# An antibody Fv against an Acinetobacter winged helix-turn-helix regulator

The surface covered by this antibody Fv is a largely helical face of a winged helix-turn-helix transcriptional regulator from Acinetobacter, where charged side chains lie among hydrophobic patches. All structures and binding outcomes described here are computed rather than measured.

Target sequence: MSTYTEIFDMMIFTLSQFAQSGKALNTKEIQNLLDVSQRTAQRICKELNESGWLEYRKVGREKLYSASVKTKELFKVAL

Starting design: VH: EVQLVESGGGLVQPGRSLRLSCTASGFNISLFEMSWVRQAPGKGLEWVAEIRQIQGIIHTEYAESVKGRFTISRDDSKSIVYLQMNSLRTEDTALYYCTRNTQLYSKVLGGWYKAMKVWGKGTTVTVSS VL: DIQMTQSPSSVSASVGDRVTITCRASQSVSSELNWYQQKPGKAPKLLIYAASSLRSGVPSRFSGSGSGTDFTLTISSLQPEDFASYFCQQIYSLPYTFGGGTKVEME

Modelled complex:
């Protein structure tokens, strides 16, 4: 399994969890959900936000991420 | 930092009821499958019940041996998972563990696989006359 | 229900020995097979998931293999902290059944 495939699997799984849960999550919750380091969770969220798959809003010091419309459409989640 | 702590065990007579609590810290229980697993003295492990939430809908499952007698539930605001045990029998005597299923990535197989990664210390239930 | 038959039920071994534990499912569980270690008075601890994937922090002397119905846990060189009971678990279909356990004890 190549490093590129691992990153891809991580990104797809992350998006599926956001689409499935329908919740806004901070990076700590994402870290626990993916079972990864804090740095990894922050990087995943940053990159997915920059590419338009996640959006966020600030609440105090924290970023709360949620699925963008692009992500919801891709997974066609019935909410 | 992630921790599960069970409580509510004790000595009860057959036919009576008991409610176990599992207090979770360090994570959001609504995002995970939470389970109860029991271990009778000197015996192996037996899955008892699970609770999960999909798109706001609560799903529960039970082992056949406890179906109709036990109810798993949770309170997300308190971060507690409950096991209500009614009509207790001597064969329900066991150490009851709270567990969290976690999806783990496998580099070998490619994909996400479920495992009980987080366990509490357990709480002992003894059903005896 | 999928029955998990684990063997041997116990093994006496010395530090440095290679220990092999087997687990057989009554029907295919694909690779959805986990291994747990349990020391007396303690909760089980996940060692291996997905038949062969090591949990982060688990020593490399532990390895898992197999798919379908036949699975193996191997400890390549037994250490003092490895004397414990070991359980397999299928998580392919409900109810998630465990093997009967294997106690690894000091000779």
């Amino acid at each position: 399994m190549s490093t590129y495939t691992e990153i891809f699997d991580m990104m797809i799984f992350t998006l599926s969890q956001f689409a499935q849960s329908g919740k806004a999550l901070n990076t700590k919750e994402i870290q626990n959900l993916l079972d990864v380091s804090q740095r990894t969770a922050q990087r995943i969220c940053k990159e997915l936000n920059e590419s338009g798959w996640l959006e966020y809003r600030k609440v105090g010091r924290e970023k709360l991420y949620s699925a963008s419309v692009k992500t919801k459409e891709l997974f066609k989640v019935a909410l | 930092e992630v921790q599960l702590v069970e409580s509510g065990g004790g000595l009860v007579q057959p036919g009576r009821s008991l409610r176990l609590s599992c207090t979770a810290s360090g994570f959001n229980i609504s995002l995970f499958e939470m389970s109860w697993v029991r271990q009778a003295p000197g015996k192996g492990l037996e899955w008892v019940a699970e609770i999960r939430q999909i798109q706001g809908i609560i799903h529960t499952e039970y082992a056949e041996s406890v179906k109709g007698r036990f109810t798993i539930s949770r309170d997300d605001s308190k971060s507690i998972v409950y096991l209500q045990m009614n009509s207790l029998r001597t064969e329900d005597t066991a150490l009851y563990y709270c567990t969290r299923n976690t999806q783990l990535y496998s580099k070998v197989l490619g994909g996400w696989y479920k495992a009980m990664k987080v366990w509490g210390k357990g709480t002992t239930v003894t059903v005896s006359s | 229900d999928i029955q998990m038959t684990q063997s041997p039920s116990s093994v006496s071994a010395s530090v440095g020995d290679r220990v092999t534990i087997t687990c057989r499912a009554s029907q295919s569980v694909s690779s959805e097979l986990n291994w747990y270690q349990q020391k007396p008075g303690k909760a089980p601890k996940l060692l291996i998931y997905a038949a062969s994937s090591l949990r982060s922090g688990v020593p490399s002397r532990f390895s898992g293999s197999g798919s379908g119905t036949d699975f193996t846990l191997t400890i390549s060189s037994l250490q003092p902290e490895d004397f414990a009971s070991y359980f397999c678990q299928q998580i392919y279909s409900l109810p998630y059944t465990f093997g009967g356990g294997t106690k690894v004890e000091m000779e």

Numbering is sequential along each chain, and binder residues carry a chain label, VH or VL. At the start, CDR-H1 covers target K23, L25, E29, N32 and L33, while CDR-H2 reaches target L79. CDR-H3 lies across target E6, D9, M10, F13 and D35. Each mutant is made from, and compared with, the best design so far.

## 1. VH Q103Y

With VH Q103Y, the binder is expected to bind about as tightly as before. This CDR-H3 glutamine rests against target F13, and tyrosine does the same. Neither the new aromatic ring nor added packing between VH N28 and target E29 brings a clear benefit, so glutamine stays.

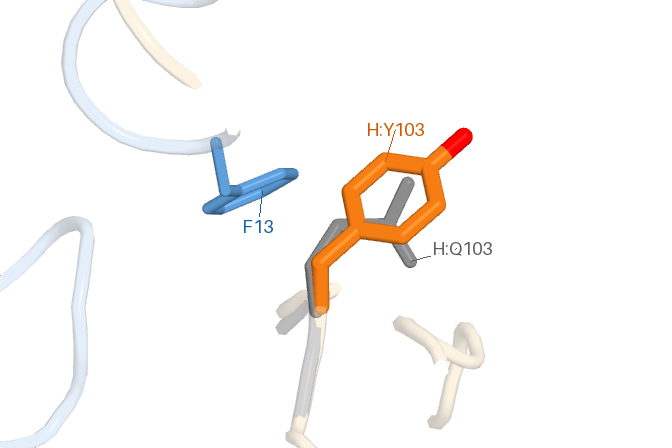
VH Q103Y beside target F13, with the old side chain in gray, the new one in orange and the target residue in blue. Throughout, dashed lines are the polar contacts of just the one model drawn; a bond that most other predictions lack is treated as absent in the text.

## 2. VH G110R

VH G110R is flagged as a predicted gain in affinity. The CDR-H3 glycine only grazes target M1 and D9, whereas arginine lies against target M1 and T5 and forms a salt bridge with D9. Its length and positive charge appear to suit this acidic helix.

Elsewhere, VH K107 gains a salt bridge with target E6, VH Y105 meets target M10, and VH Q55 trades contact with target L79 for a hydrogen bond to the backbone of target A19. The edit is carried forward.

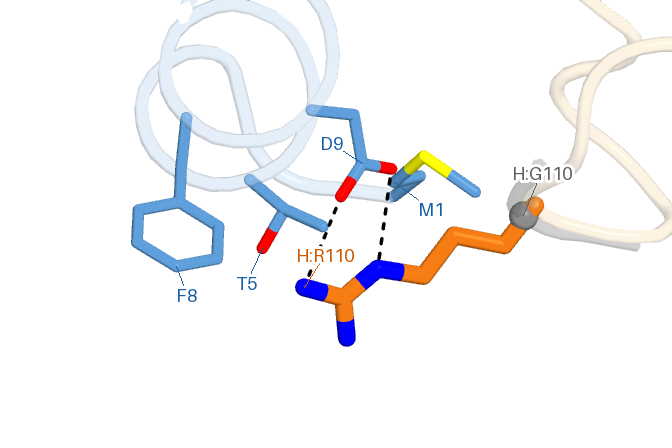
VH G110R with target M1, T5, F8 and D9.

## 3. VH F32H

If VH F32H is engineered into this binder, the target is predicted to find it an essentially unchanged partner. In CDR-H1, phenylalanine and histidine both sit against target N32 and L33, suggesting that a smaller, more polar ring can do the same job. Phenylalanine is retained.

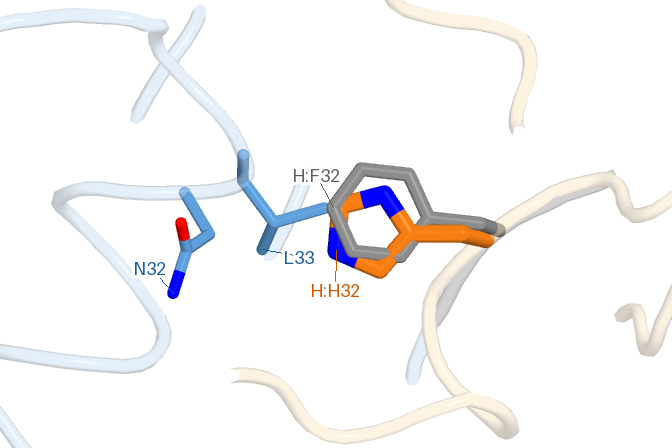
VH F32H with target N32 and L33.

## 4. VH L104D

The prediction is that VH L104D greatly weakens binding. The CDR-H3 leucine lies against target D35, but the mutant cannot be placed reliably on the target, so its contacts are unknown. Repulsion between two neighbouring carboxylates is a plausible cause. Leucine stays.

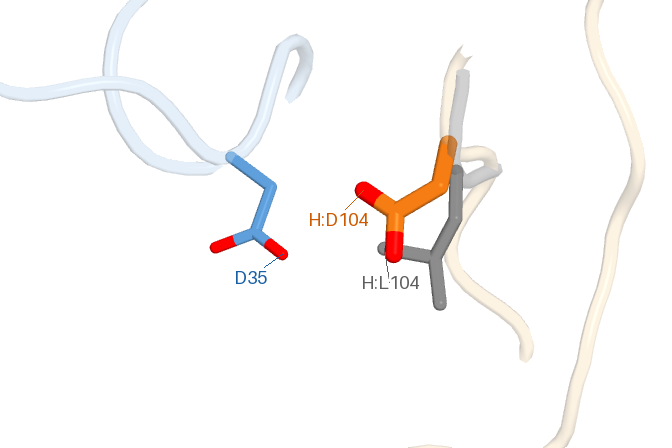
VH L104D with target D35.

## 5. VH Q53E

With VH Q53E, the binder is expected to bind more tightly. The CDR-H2 glutamine hardly reaches target K23. Glutamate, nearly identical in shape, forms a salt bridge with it, and VH L31 also settles against this lysine. Charge complementarity probably explains the gain, and the best design so far now carries VH G110R + Q53E.

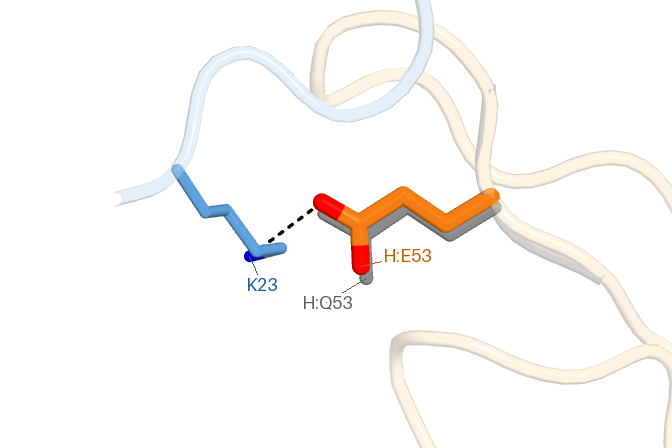
VH Q53E with target K23.

## 6. VH V108Y

VH V108Y is flagged as making little difference to predicted affinity. Neither valine nor tyrosine holds a lasting contact with the target from this CDR-H3 position, so the larger ring seems to have nothing to engage. Contact between VH T102 and target D35 lapses without evident cost. The edit is set aside.

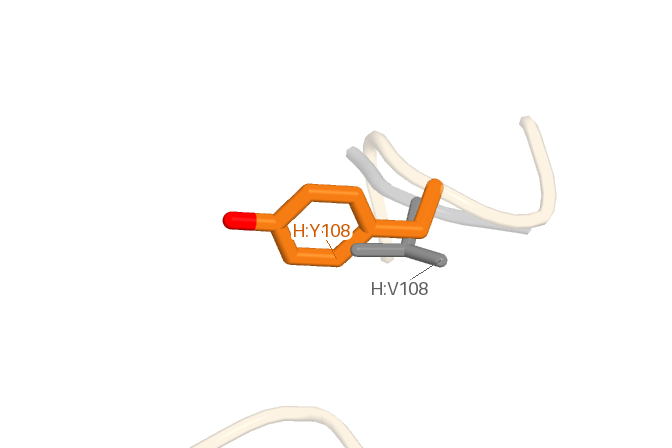
VH V108Y, with no target residue near enough to be drawn.

## 7. VH R110I

If VH R110I is introduced, the target is predicted to find the binder a looser partner. Isoleucine still touches target M1, but gives up arginine's contact with target T5 and its salt bridge with target D9. VH T102 also parts from target D35. A short hydrophobic side chain apparently cannot replace reach and charge, and arginine stays.

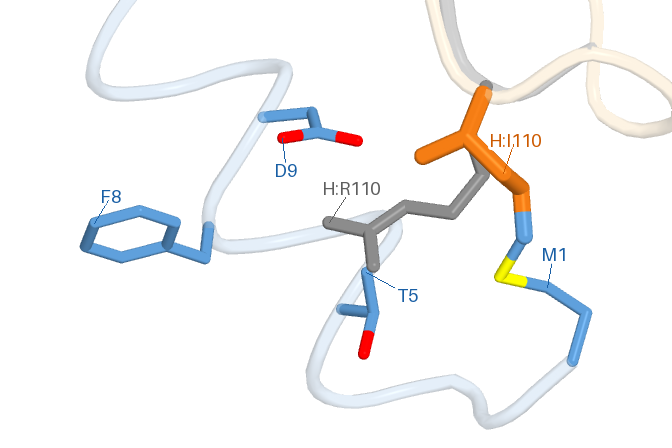
VH R110I with target M1, T5, F8 and D9.

## 8. VH W112H

The expectation is that VH W112H strengthens binding. Tryptophan and histidine both rest on target M10 and F13 from CDR-H3. Elsewhere, VH L31 loses contact with target K23, and framework residue VH R74 comes close to that lysine, pairing like charges. The smaller ring may fit more comfortably, but the contacts do not explain the gain. The edit joins VH G110R + Q53E in the best design so far.

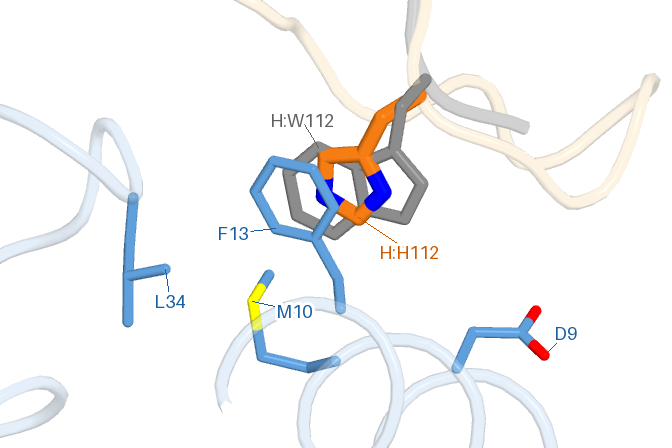
VH W112H with target D9, M10, F13 and L34.

## 9. VH H112I

With VH H112I, the binder is expected to bind less tightly. Isoleucine keeps the contact with target F13 but loses target M10. Since histidine and tryptophan each touch both, a flat ring may span this pair better than a branched aliphatic group does. Histidine is retained.

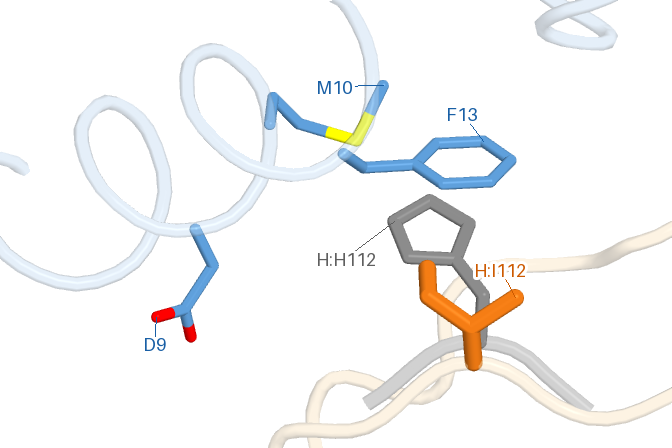
VH H112I with target D9, M10 and F13.

## 10. VH F32I

VH F32I is flagged as a predicted loss of affinity. Isoleucine only brushes target N32 and L33, where phenylalanine sits closely. Target N32 also loses its hydrogen bond with the backbone of VH G26, though it gains one with VH R100. Given that histidine is tolerated here, ring shape seems to matter more than hydrophobicity. Phenylalanine stays.

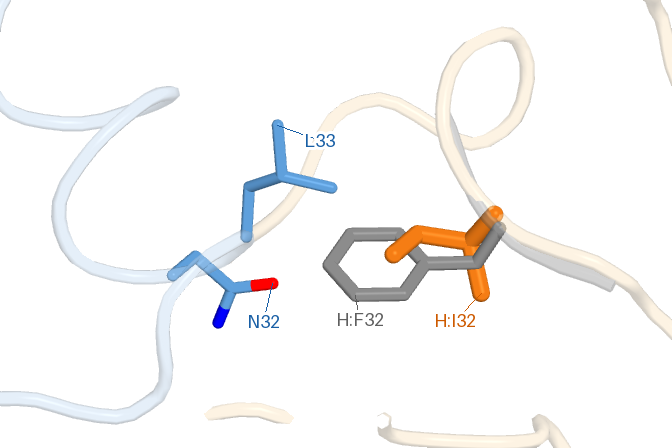
VH F32I with target N32 and L33.

## 11. VH H112P

If VH H112P is built into the binder, the target is predicted to find it a much looser partner. Like isoleucine, proline keeps target F13 and loses target M10, but the disturbance spreads. VH Y105 and VH K107 lose their packing against target E6, as does VH R110 against target T5.

Proline's constrained backbone may reshape CDR-H3, and a new hydrogen bond from VH Q103 to target Q17 does not compensate. Histidine stays.

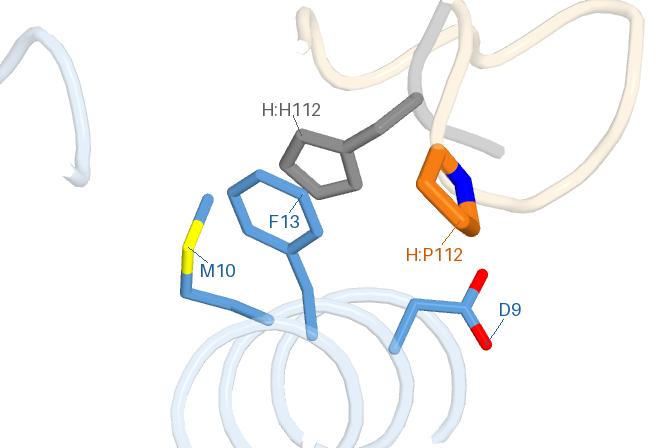
VH H112P with target D9, M10 and F13.

## 12. VH L31R

The prediction is that VH L31R sharply weakens binding. The CDR-H1 leucine lies against target L25 and E29. Arginine keeps L25, meets target K23 and forms a hydrogen bond to the backbone of target A24. Meanwhile, VH S30 loses its hydrogen bond to target K23, and VH N28 its packing against target E29. A long cation beside the lysine probably upsets this polar network, and leucine is retained.

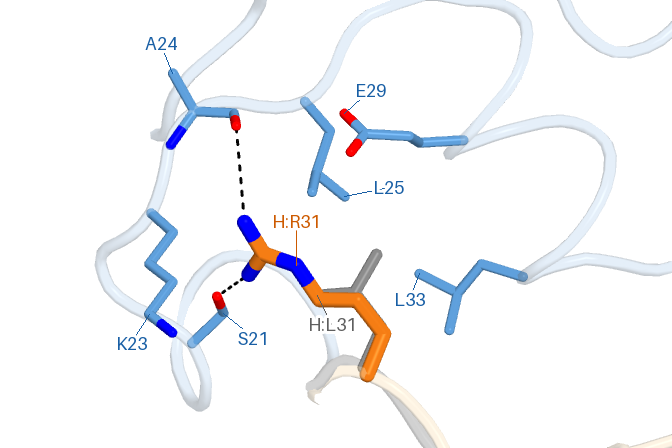
VH L31R with target S21, K23, A24, L25, E29 and L33.

## 13. VH S30F

With VH S30F, the binder is expected to bind less tightly. This CDR-H1 serine forms a hydrogen bond with target K23, whereas phenylalanine only leans on it. VH L31 also loses contact with target E29. These losses seem to outweigh any relief from VH R74 no longer lying close to the lysine. Serine stays.

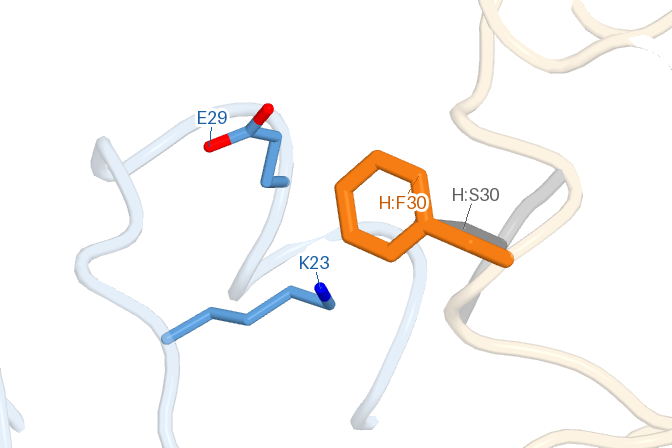
VH S30F with target K23 and E29.

## 14. VH K107P

VH K107P is flagged as roughly neutral for predicted affinity. The CDR-H3 lysine touches target M1 and E6 and forms a salt bridge with the latter, while proline keeps only M1. The bridge may contribute little, or a stiffer loop may offset its loss. The edit is not carried forward.

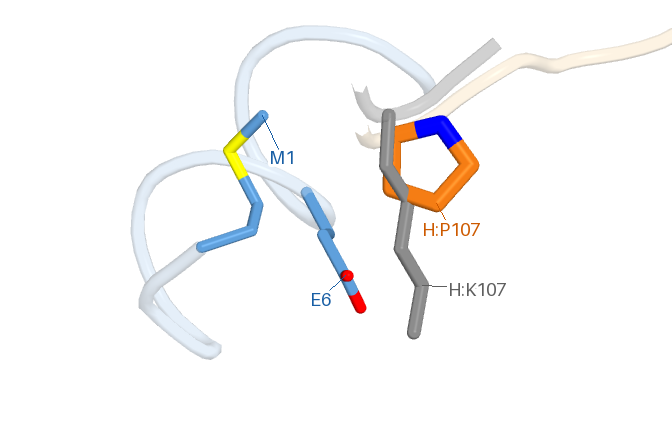
VH K107P with target M1 and E6.

## 15. VH T102Y

If VH T102Y is introduced, the target is predicted to find the binder a looser partner. Threonine and tyrosine both lie against target D35 from CDR-H3. VH I54 gains contact with target Q20, while VH F27 loses contact with target N32. The added bulk may shift neighbouring loops, though the contacts offer no clear cause. Threonine stays.

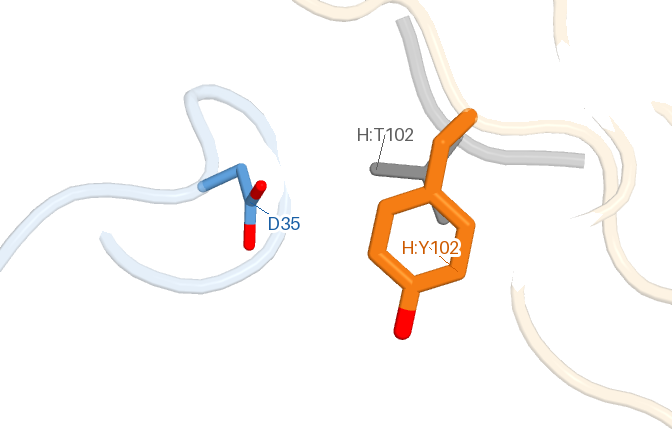
VH T102Y with target D35.

## What this target wants from a binder

The overall best design carries VH Q53E + G110R + W112H, with VL unchanged, and is predicted to bind far better than the starting design.

Final design: VH: EVQLVESGGGLVQPGRSLRLSCTASGFNISLFEMSWVRQAPGKGLEWVAEIREIQGIIHTEYAESVKGRFTISRDDSKSIVYLQMNSLRTEDTALYYCTRNTQLYSKVLRGHYKAMKVWGKGTTVTVSS VL: DIQMTQSPSSVSASVGDRVTITCRASQSVSSELNWYQQKPGKAPKLLIYAASSLRSGVPSRFSGSGSGTDFTLTISSLQPEDFASYFCQQIYSLPYTFGGGTKVEME

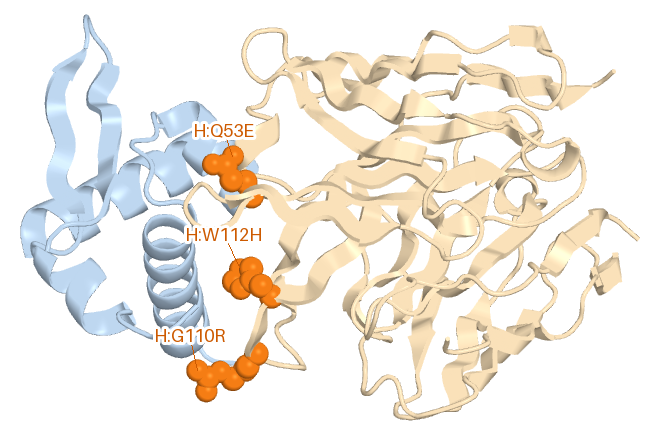
The final complex, with the target in pale blue, the binder in pale orange and the side chains of VH Q53E + G110R + W112H as orange spheres.

VH carries the modelled interface, and the predictions favor complementary charges at two sites: a long cation at VH 110 for target D9, and a carboxylate at VH 53 for target K23. Around that lysine, they favor a small hydrogen-bonding residue at VH 30 and a hydrophobic leucine at VH 31. The hydrogen bond from VH Y105 to target D9 and the salt bridge from VH K117 to target D35 are also part of the interface, though no edit tests them.

Flat rings are favored at VH 32, where phenylalanine or histidine covers target N32 and L33, and at VH 112, where histidine fares best against target M10 and F13. The edits tried at VH 103, 107 and 108 make little difference.

The predictions argue most strongly against aspartate at VH 104 beside target D35, arginine at VH 31 beside target K23, and proline at VH 112. They also disfavor isoleucine at VH 32, 110 or 112, and bulky aromatic residues at VH 30 or 102.